The site on this DUF4911 domain-containing protein from Flammeovirga posed a mixed chemical problem. Leucine-rich helices and apolar strand residues lay beside acidic, basic and polar groups, so an antibody Fv had to cover greasy surface without leaving nearby charges and backbone groups unpaired. All structures and binding effects described here were predicted by computation, and none was measured.

Target sequence: MSIYHSLFDLMLGKWMLFHNKNYPSGKILKITTAWIDYLNTYQLSITIQQTEQESTLVRIPLEYDSEDYYIKLLRGSLGVLFDSKEELDEELVSQH

Starting Fv: VH: QVQLQQSGGGSVKPGGSLKLSCSASGFKISNYKMSWVRQTPEKRLEWVASMAYLDYSDYPDTVKGRFTISRDTVKNIVYLQMSSLRSEDTAMYYCVRSGVFGSYWGQGTTVTVSS VL: DVLLTQTPLSLPVSLGEQASISCRSSQSLLDSLGENELEWYLQKPGQSPKLLIYKASNRFSGVPDRFSGSGSGTDFTLKISRVEAEDLGIYYCFQDYKLPYTFGGGTKLEIK

Structure prediction before any mutation:
Amino acid sequence: MSIYHSLFDLMLGKWMLFHNKNYPSGKILKITTAWIDYLNTYQLSITIQQTEQESTLVRIPLEYDSEDYYIKLLRGSLGVLFDSKEELDEELVSQH
Amino acid sequence: QVQLQQSGGGSVKPGGSLKLSCSASGFKISNYKMSWVRQTPEKRLEWVASMAYLDYSDYPDTVKGRFTISRDTVKNIVYLQMSSLRSEDTAMYYCVRSGVFGSYWGQGTTVTVSS
Amino acid sequence: DVLLTQTPLSLPVSLGEQASISCRSSQSLLDSLGENELEWYLQKPGQSPKLLIYKASNRFSGVPDRFSGSGSGTDFTLKISRVEAEDLGIYYCFQDYKLPYTFGGGTKLEIK
């Protein structure tokens, strides 16, 4: 069993606020990785739910020379994870 | 309101140990990257520890093996355990919270390592 | 290691004048998501550093709009459009893109 699978299982259902402001915040429904031949690197794919009827697939190609997308997640380099929508919403309001 | 209240500084001899504390309020430390940054007497700033998701920790080579960042998520406190202290570790130590919209800093605590 | 080189080391100004501080990085700070992972801090005498700008150009909450950050990749600039007495102190740039995370050496803004 890959340590990556265990990490992704722990993140499912969390509420994510990305460091990149162009990505929608929301509940993590799915995280996958795959090698993408034309990019010559791995791509991290995260399904983010904004509403019960709306979700967005966020695709993050990892740098070819960067090691481990797993480490980017552990370092919080992609964003901040909250246990609840209420906590995420509080952070969004506080940015004022 | 985000607040970081630091304690635990002091004077020790070379080879000694200290444990710094950073009590957080207004947020859960488990949700954020928490770091320690020090400022030397010459006013140079140096990052010395970070901890983010799943307690994953990073250190620069200058302190790796001697410093340990840890946390108590029930008490909402971040710690820096410093061991095998050297005179070059003398500095003001700051606790820092990083997030999407920037960072918040504690008030600092002084560590002096001298004979 | 990423080296951040600030210029000038000391910047004397008159109140009301514009100030401009440079930070050059030995490696690009532009991440795979298109963000520049560069921050600017001000440390006033006797205080902890305070964040001014994050991700190269975003003002932190409560920072006056006379502060602006610009640049991308390796070259970054902090500008203060009209210097006030409360702006005096030491300015630092900081990167948290590549380990070890590093600060610039500082620029002291002082009155002529």
């Amino acid at each position: 069993m890959s340590i990556y699978h265990s990490l992704f299982d722990l993140m499912l259902g969390k509420w994510m606020l990305f460091h990149n402001k162009n990505y929608p915040s929301g509940k993590i429904l799915k995280i996958t990785t795959a090698w993408i031949d034309y990019l010559n690197t791995y791509q991290l794919s995260i399904t983010i739910q904004q509403t019960e009827q709306e979700s967005t697939l966020v695709r993050i190609p990892l740098e070819y020379d960067s090691e481990d997308y797993y480490i980017k997640l552990l370092r919080g380099s992609l964003g901040v994870l909250f246990d609840s929508k209420e906590e995420l919403d509080e952070e969004l309001v506080s940015q004022h | 309101q985000v607040q970081l209240q630091q304690s635990g500084g002091g004077s020790v001899k070379p080879g000694g140990s200290l444990k710094l504390s950073c009590s957080a309020s207004g947020f859960k430390i488990s949700n954020y990257k928490m770091s320690w940054v020090r400022q030397t007497p010459e006013k140079r700033l140096e990052w010395v520890a970070s901890m983010a998701y799943l307690d994953y920790s990073d250190y620069p080579d200058t302190v790796k093996g001697r410093f340990t960042i840890s946390r108590d998520t029930v008490k909402n406190i971040v710690y820096l355990q410093m061991s095998s202290l050297r005179s070059e570790d003398t500095a003001m130590y700051y606790c820092v919270r990083s997030g999407v919209f920037g960072s918040y800093w504690g008030q600092g605590t002084t560590v002096t390592v001298s004979s | 290691d990423v080296l951040l080189t600030q210029t000038p080391l000391s910047l004397p100004v008159s109140l009301g004048e514009q100030a401009s501080i440079s930070c050059r990085s030995s490696q690009s700070l532009l991440d795979s998501l298109g963000e520049n992972e560069l921050e600017w801090y001000l440390q006033k005498p006797g205080q902890s550093p305070k964040l001014l700008i994050y991700k190269a150009s975003n003002r932190f909450s409560g920072v006056p709009d006379r502060f602006s950050g610009s640049g991308s990749g390796t070259d970054f600039t902090l500008k203060i459009s009209r210097v006030e007495a409360e702006d005096l102190g030491i300015y630092y740039c900081f990167q948290d893109y590549k380990l070890p995370y590093t600060f610039g050496g500082g620029t002291k803004l002082e009155i002529k």

Numbering ran sequentially along each chain. Antibody residues are marked VH or VL, and unmarked residues belong to the target. Each mutant was built on and compared with the current lead, initially the starting Fv.

## Mutant 1

VH L54R with VL Y101R was predicted to be strongly deleterious. VH Leu54, in CDR-H2, had rested against Leu7, Leu10 and Leu74, while VL Tyr101, in CDR-L3, only grazed Arg75. The mutant could not be placed reliably on the target. Charge among leucines and repulsion from Arg75 were both plausible causes.

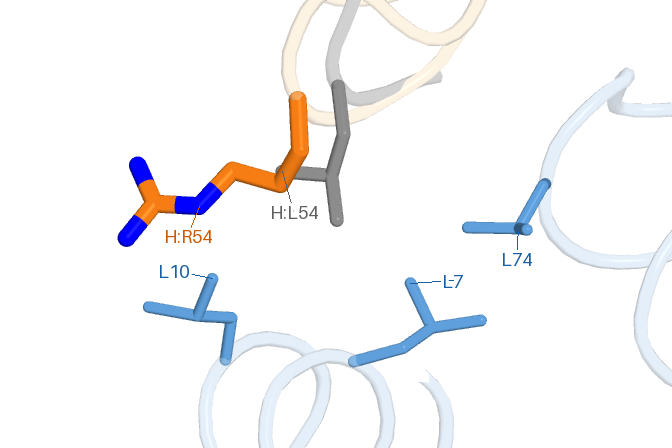
VH L54R is shown with target Leu7, Leu10 and Leu74, with the old side chain gray, the new one orange and target residues blue. Each close-up shows one of several predicted models, with close polar atoms joined by dashes; only those that persist from model to model count as bonds in the text.

## Mutant 2

Combining VH Y53N and VH G99M was predicted to be damaging. VH Asn53 hydrogen-bonded to the backbone of Leu73, Gly79 and Leu81 but gave up the tyrosine's contacts with Leu7 and Met11. In CDR-H3, VH Met99 reached Leu17, Val80, Phe82 and Glu91, while VH Val100 lost Val80 and VH Phe101 lost Leu17. The new contacts apparently failed to repay those displaced.

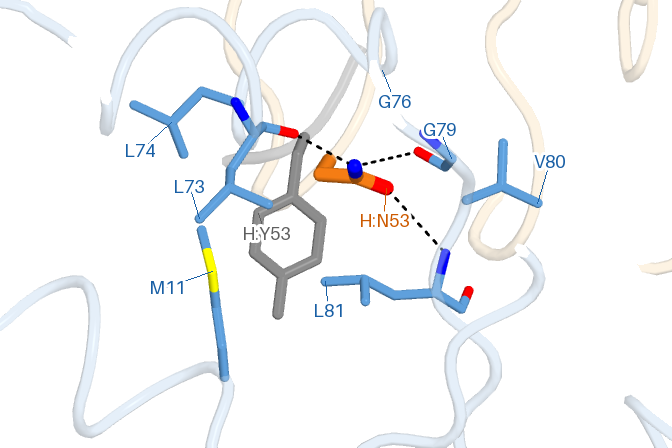
VH Y53N is shown with target Met11, Leu73, Leu74, Gly79 and Leu81.

## Mutant 3

The pair VH A52W and VH Y53L was predicted to be deleterious. VH Trp52 lay against Gly76, Val80 and Leu81 instead of Arg75, which VH Tyr56 also released. VH Leu53 stayed among the target leucines but lacked the earlier backbone hydrogen bond to Leu74, suggesting that CDR-H2 had shifted.

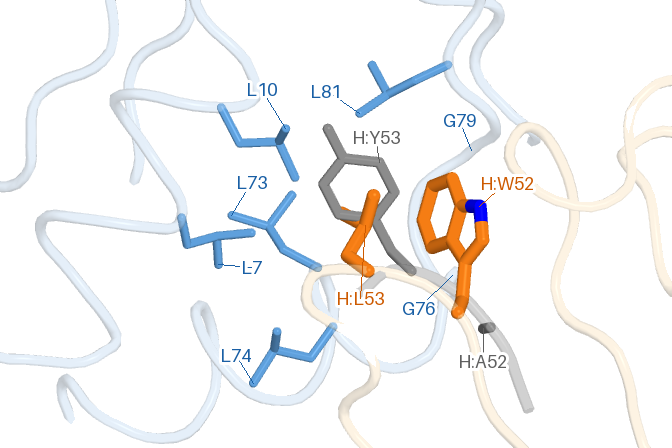
VH Y53L and A52W are shown with target Leu7, Leu10, Leu74, Gly76 and Leu81.

## Mutant 4

VL L33D with VL E35D, both in CDR-L1, was predicted to be beneficial, and this mutant became the current lead. VL Asp33 hydrogen-bonded to Asn20, giving up the leucine's contacts with Tyr23 and Ile60. The shorter VL Asp35 largely withdrew from Asn20. A small polar group may have suited this loop, although the contacts did not clearly explain the gain.

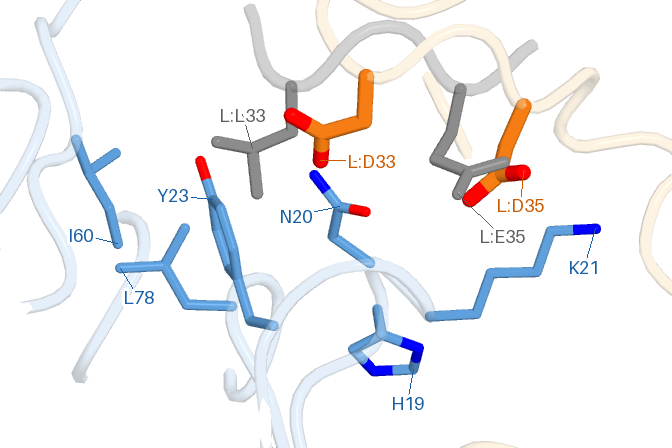
VL L33D and E35D are shown with target His19, Asn20, Tyr23 and Ile60.

## Mutant 5

In CDR-H1, VH K28P with VH Y32Q was predicted to be damaging. VH Pro28 still touched Glu87 but could not reproduce the lysine's salt bridges to Asp83 and Glu87. VH Gln32 bonded to the Leu81 backbone, abandoning the tyrosine's contact with Val80 and Phe82 and its hydrogen bond to Glu91. Either loss could have been responsible.

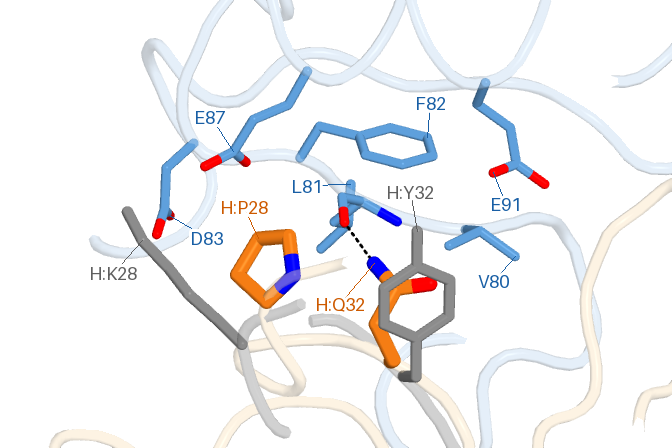
VH Y32Q and K28P are shown with target Val80, Leu81, Phe82, Asp83, Glu87 and Glu91.

## Mutant 6

The substitutions VH K28E and VL F60W were together predicted to be deleterious. Charge reversal removed the salt bridges to Asp83 and Glu87, as expected beside an acidic patch. VL Phe60, in CDR-L2, had only brushed Gln95, and the tryptophan found no lasting partner. VH Phe101 also lost Leu17, Glu91 and Leu92.

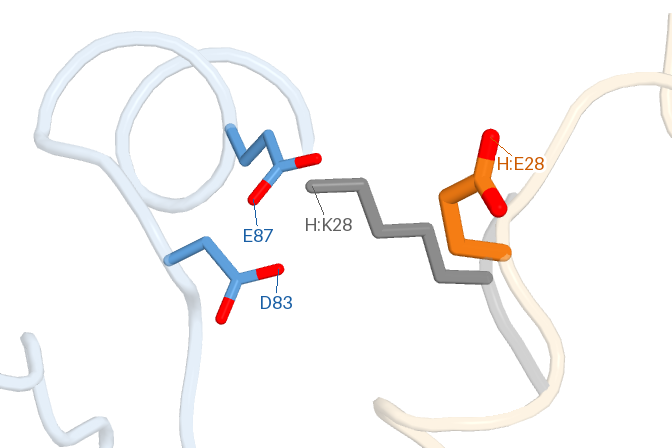
VH K28E is shown with target Asp83 and Glu87.

## Mutant 7

VH Y53L with VL D35L was predicted to be advantageous, and both substitutions were carried forward. VH Leu53 nestled among Leu7, Leu10, Leu74 and Leu81, losing the tyrosine's hydrogen bond to the Leu81 backbone but keeping the backbone bond to Leu74. VL Leu35 lay against His19 and Asn20, which aspartate had scarcely reached. The contrast with mutant 3 suggested that VH Trp52 had been the liability there, although the light chains also differed.

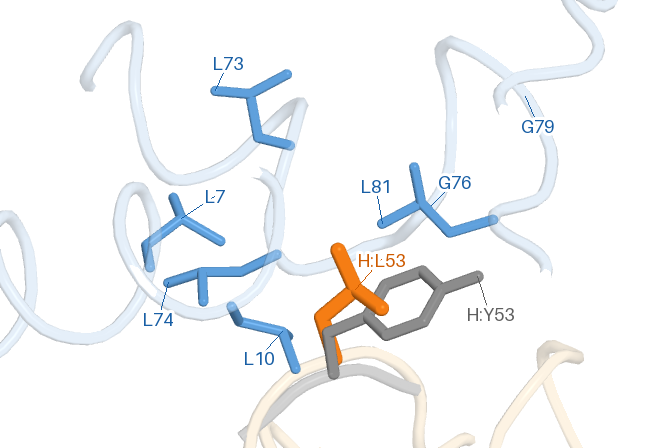
VH Y53L is shown with target Leu7, Leu10, Leu74 and Leu81.

## Mutant 8

Introducing VH A52L and VH L53F was predicted to be severely damaging. Both larger side chains added contacts, VH Leu52 with Leu74 and VH Phe53 with Gly76. However, VH Tyr56 and VH Asp58 no longer lay against Arg75, and VH Lys33 lost its hydrogen bond to that residue's backbone. As in mutant 3, bulk at VH position 52 probably disturbed the arrangement around Arg75.

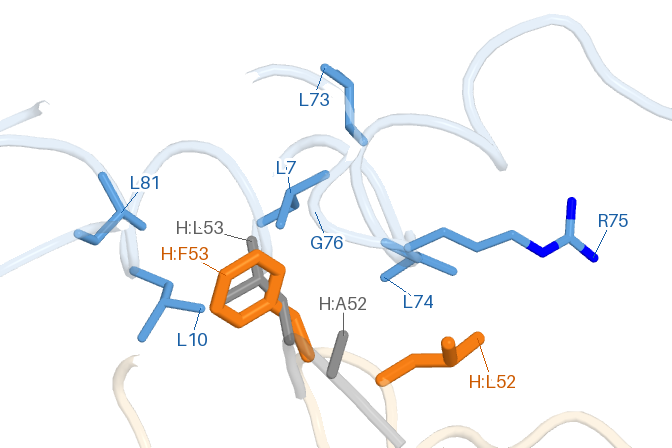
VH L53F and A52L are shown with target Leu7, Leu10, Leu74, Arg75, Gly76 and Leu81.

## Mutant 9

VH K33W with VL Y101W was predicted to be highly deleterious. VH Lys33, in CDR-H1, had bonded to the Arg75 backbone, and VL Tyr101 had skimmed the same residue. No dependable binding mode emerged, perhaps because the indole rings crowded this region.

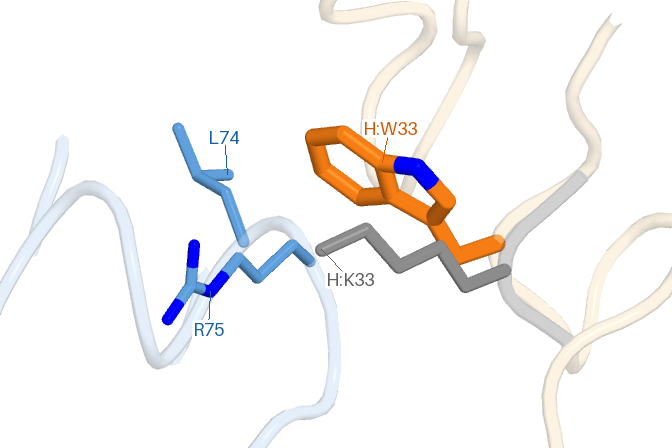
VH K33W is shown with target Leu74 and Arg75.

## Mutant 10

The single substitution VH N31S was predicted to be beneficial and entered the current lead. In CDR-H1, the asparagine had leaned on Phe82, whereas serine hydrogen-bonded to the Leu81 backbone. The gain belonged to this substitution alone, and probably arose because a short hydroxyl side chain fitted against the strand.

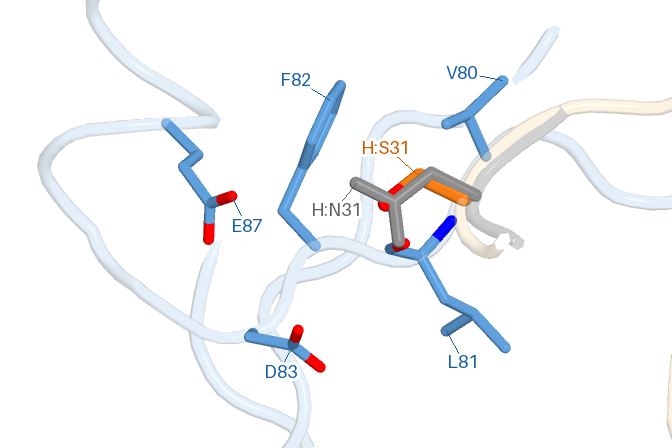
VH N31S is shown with target Val80, Leu81, Phe82 and Asp83.

## Mutant 11

Together, VH L53T and VL Y101D were predicted to be strongly damaging. VH Thr53 retained only a faint contact with Leu81, losing the other leucines and the backbone bond to Leu74. VL Asp101 formed a salt bridge with Arg75, but VH Lys33 lost its bond there. The new ion pair seemingly could not offset the vacated hydrophobic patch.

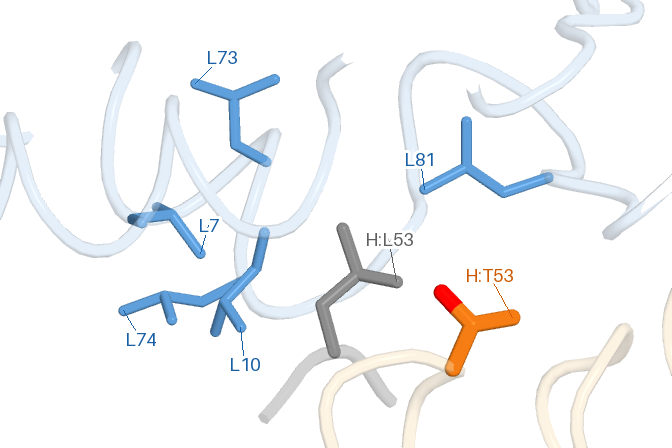
VH L53T is shown with target Leu7, Leu10, Leu74 and Leu81.

## Mutant 12

VH Y56M with VH G99R was predicted to be markedly deleterious. In CDR-H2, VH Met56 kept Leu74 and Arg75 but lost the tyrosine's contact with Ile71. VH Arg99 made only glancing contacts, while VH Val100 lost Phe18 and His19, and VH Phe101 lost Glu91. Replacing the glycine may again have unsettled CDR-H3.

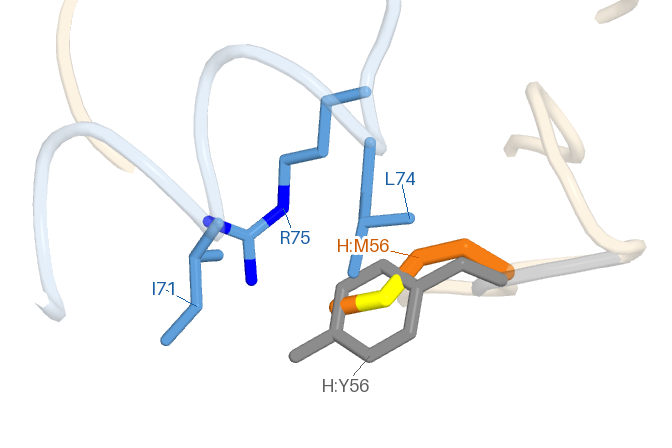
VH Y56M is shown with target Ile71, Leu74 and Arg75.

## Mutant 13

On its own, VH Y32R was predicted to be damaging. Arginine preserved contact with Val80 and Phe82 and turned the hydrogen bond to Glu91 into a salt bridge. However, hydrogen bonds from VH Ser31 to Leu81, VL Ser32 to Pro61 and VL Asp33 to Asn20 disappeared. With VH Arg97 already paired to Glu91, further positive charge may have offered little.

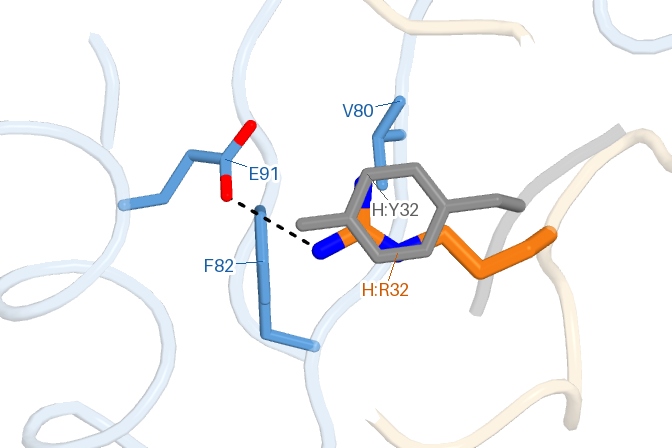
VH Y32R is shown with target Val80, Phe82 and Glu91.

## Mutant 14

Pairing VH V100T with VL S32Y was predicted to be deleterious. VH Thr100 hydrogen-bonded to His19 and the Leu17 backbone but lost the valine's contacts with Phe18, Gly79 and Val80. In CDR-L1, VL Tyr32 gained Leu62 but forfeited the serine's bond to the Pro61 backbone. Each substitution arguably supplied the wrong chemistry for its surroundings.

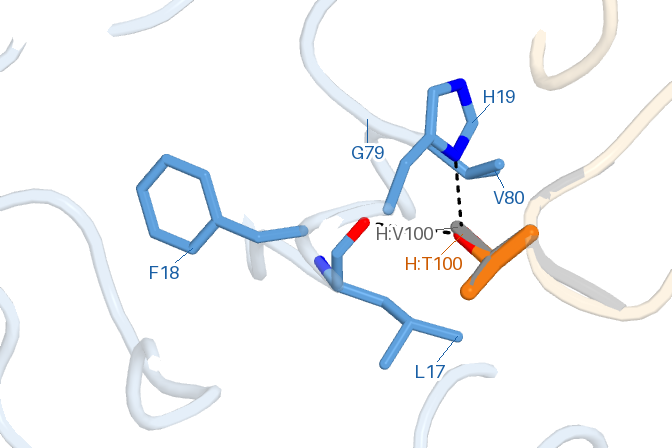
VH V100T is shown with target Leu17, Phe18, His19, Gly79 and Val80.

## Mutant 15

VH G99W with VL S32K was predicted to be severely deleterious. VH Trp99 made no persistent contact, while VH Val100 lost Leu17 and Phe18, and VH Phe101 lost Glu91. VL Lys32 lay along Leu62 and Glu63 without forming a salt bridge, and the bond to Pro61 was lost. Every replacement of VH Gly99 had thus coincided with losses by its neighbors, suggesting that the loop needed its small size or flexibility.

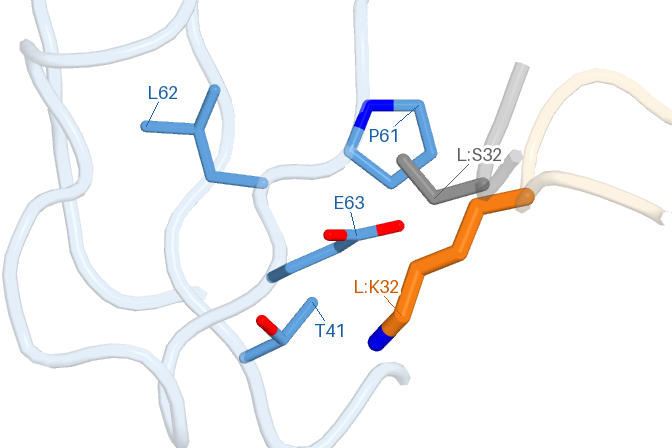
VL S32K is shown with target Pro61, Leu62 and Glu63.

## Final design

Mutant 10 was the best design overall, carrying VH N31S, VH Y53L, VL L33D and VL E35L, the last reached by way of aspartate. It was predicted to bind far better than the starting Fv, with a confidently modelled interface.

Final Fv: VH: QVQLQQSGGGSVKPGGSLKLSCSASGFKISSYKMSWVRQTPEKRLEWVASMALLDYSDYPDTVKGRFTISRDTVKNIVYLQMSSLRSEDTAMYYCVRSGVFGSYWGQGTTVTVSS VL: DVLLTQTPLSLPVSLGEQASISCRSSQSLLDSDGLNELEWYLQKPGQSPKLLIYKASNRFSGVPDRFSGSGSGTDFTLKISRVEAEDLGIYYCFQDYKLPYTFGGGTKLEIK

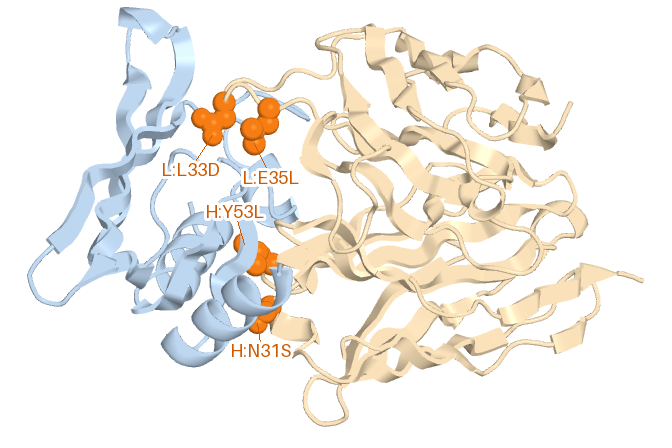
The final complex is shown with the target pale blue, the Fv pale orange and side chains differing from the start as orange spheres.

## What the target favored

The predictions favored apolar side chains over the target's hydrophobic surfaces. VH Leu53 and VH Leu54 covered the patch formed by Leu7, Leu10, Leu74 and Leu81, with VH Tyr56 extending to Ile71. VH Val100 and VH Phe101 covered Leu17, Val80 and Leu92, and VL Leu35 lay against His19 and Asn20.

Around these, the favored designs paired VH Lys28 with Asp83 and Glu87, VH Arg97 and VH Tyr32 with Glu91, and VH Asp58 and VH Lys33 with Arg75. Short polar side chains supplied hydrogen bonds: VH Ser31 to the Leu81 backbone, VL Ser32 to the Pro61 backbone, and VL Asp33 to Asn20 and Tyr23.

The predictions disfavored arginine in place of VH Tyr32. Less certainly, because the substitutions came in pairs, they disfavored enlarging VH Ala52, VH Gly99 or VL Ser32, replacing VL Tyr101, removing the charge of VH Lys28, and putting small polar or charged groups at VH positions 53, 54 or 100. An added salt bridge or hydrogen bond was generally a poor exchange when it displaced existing contacts.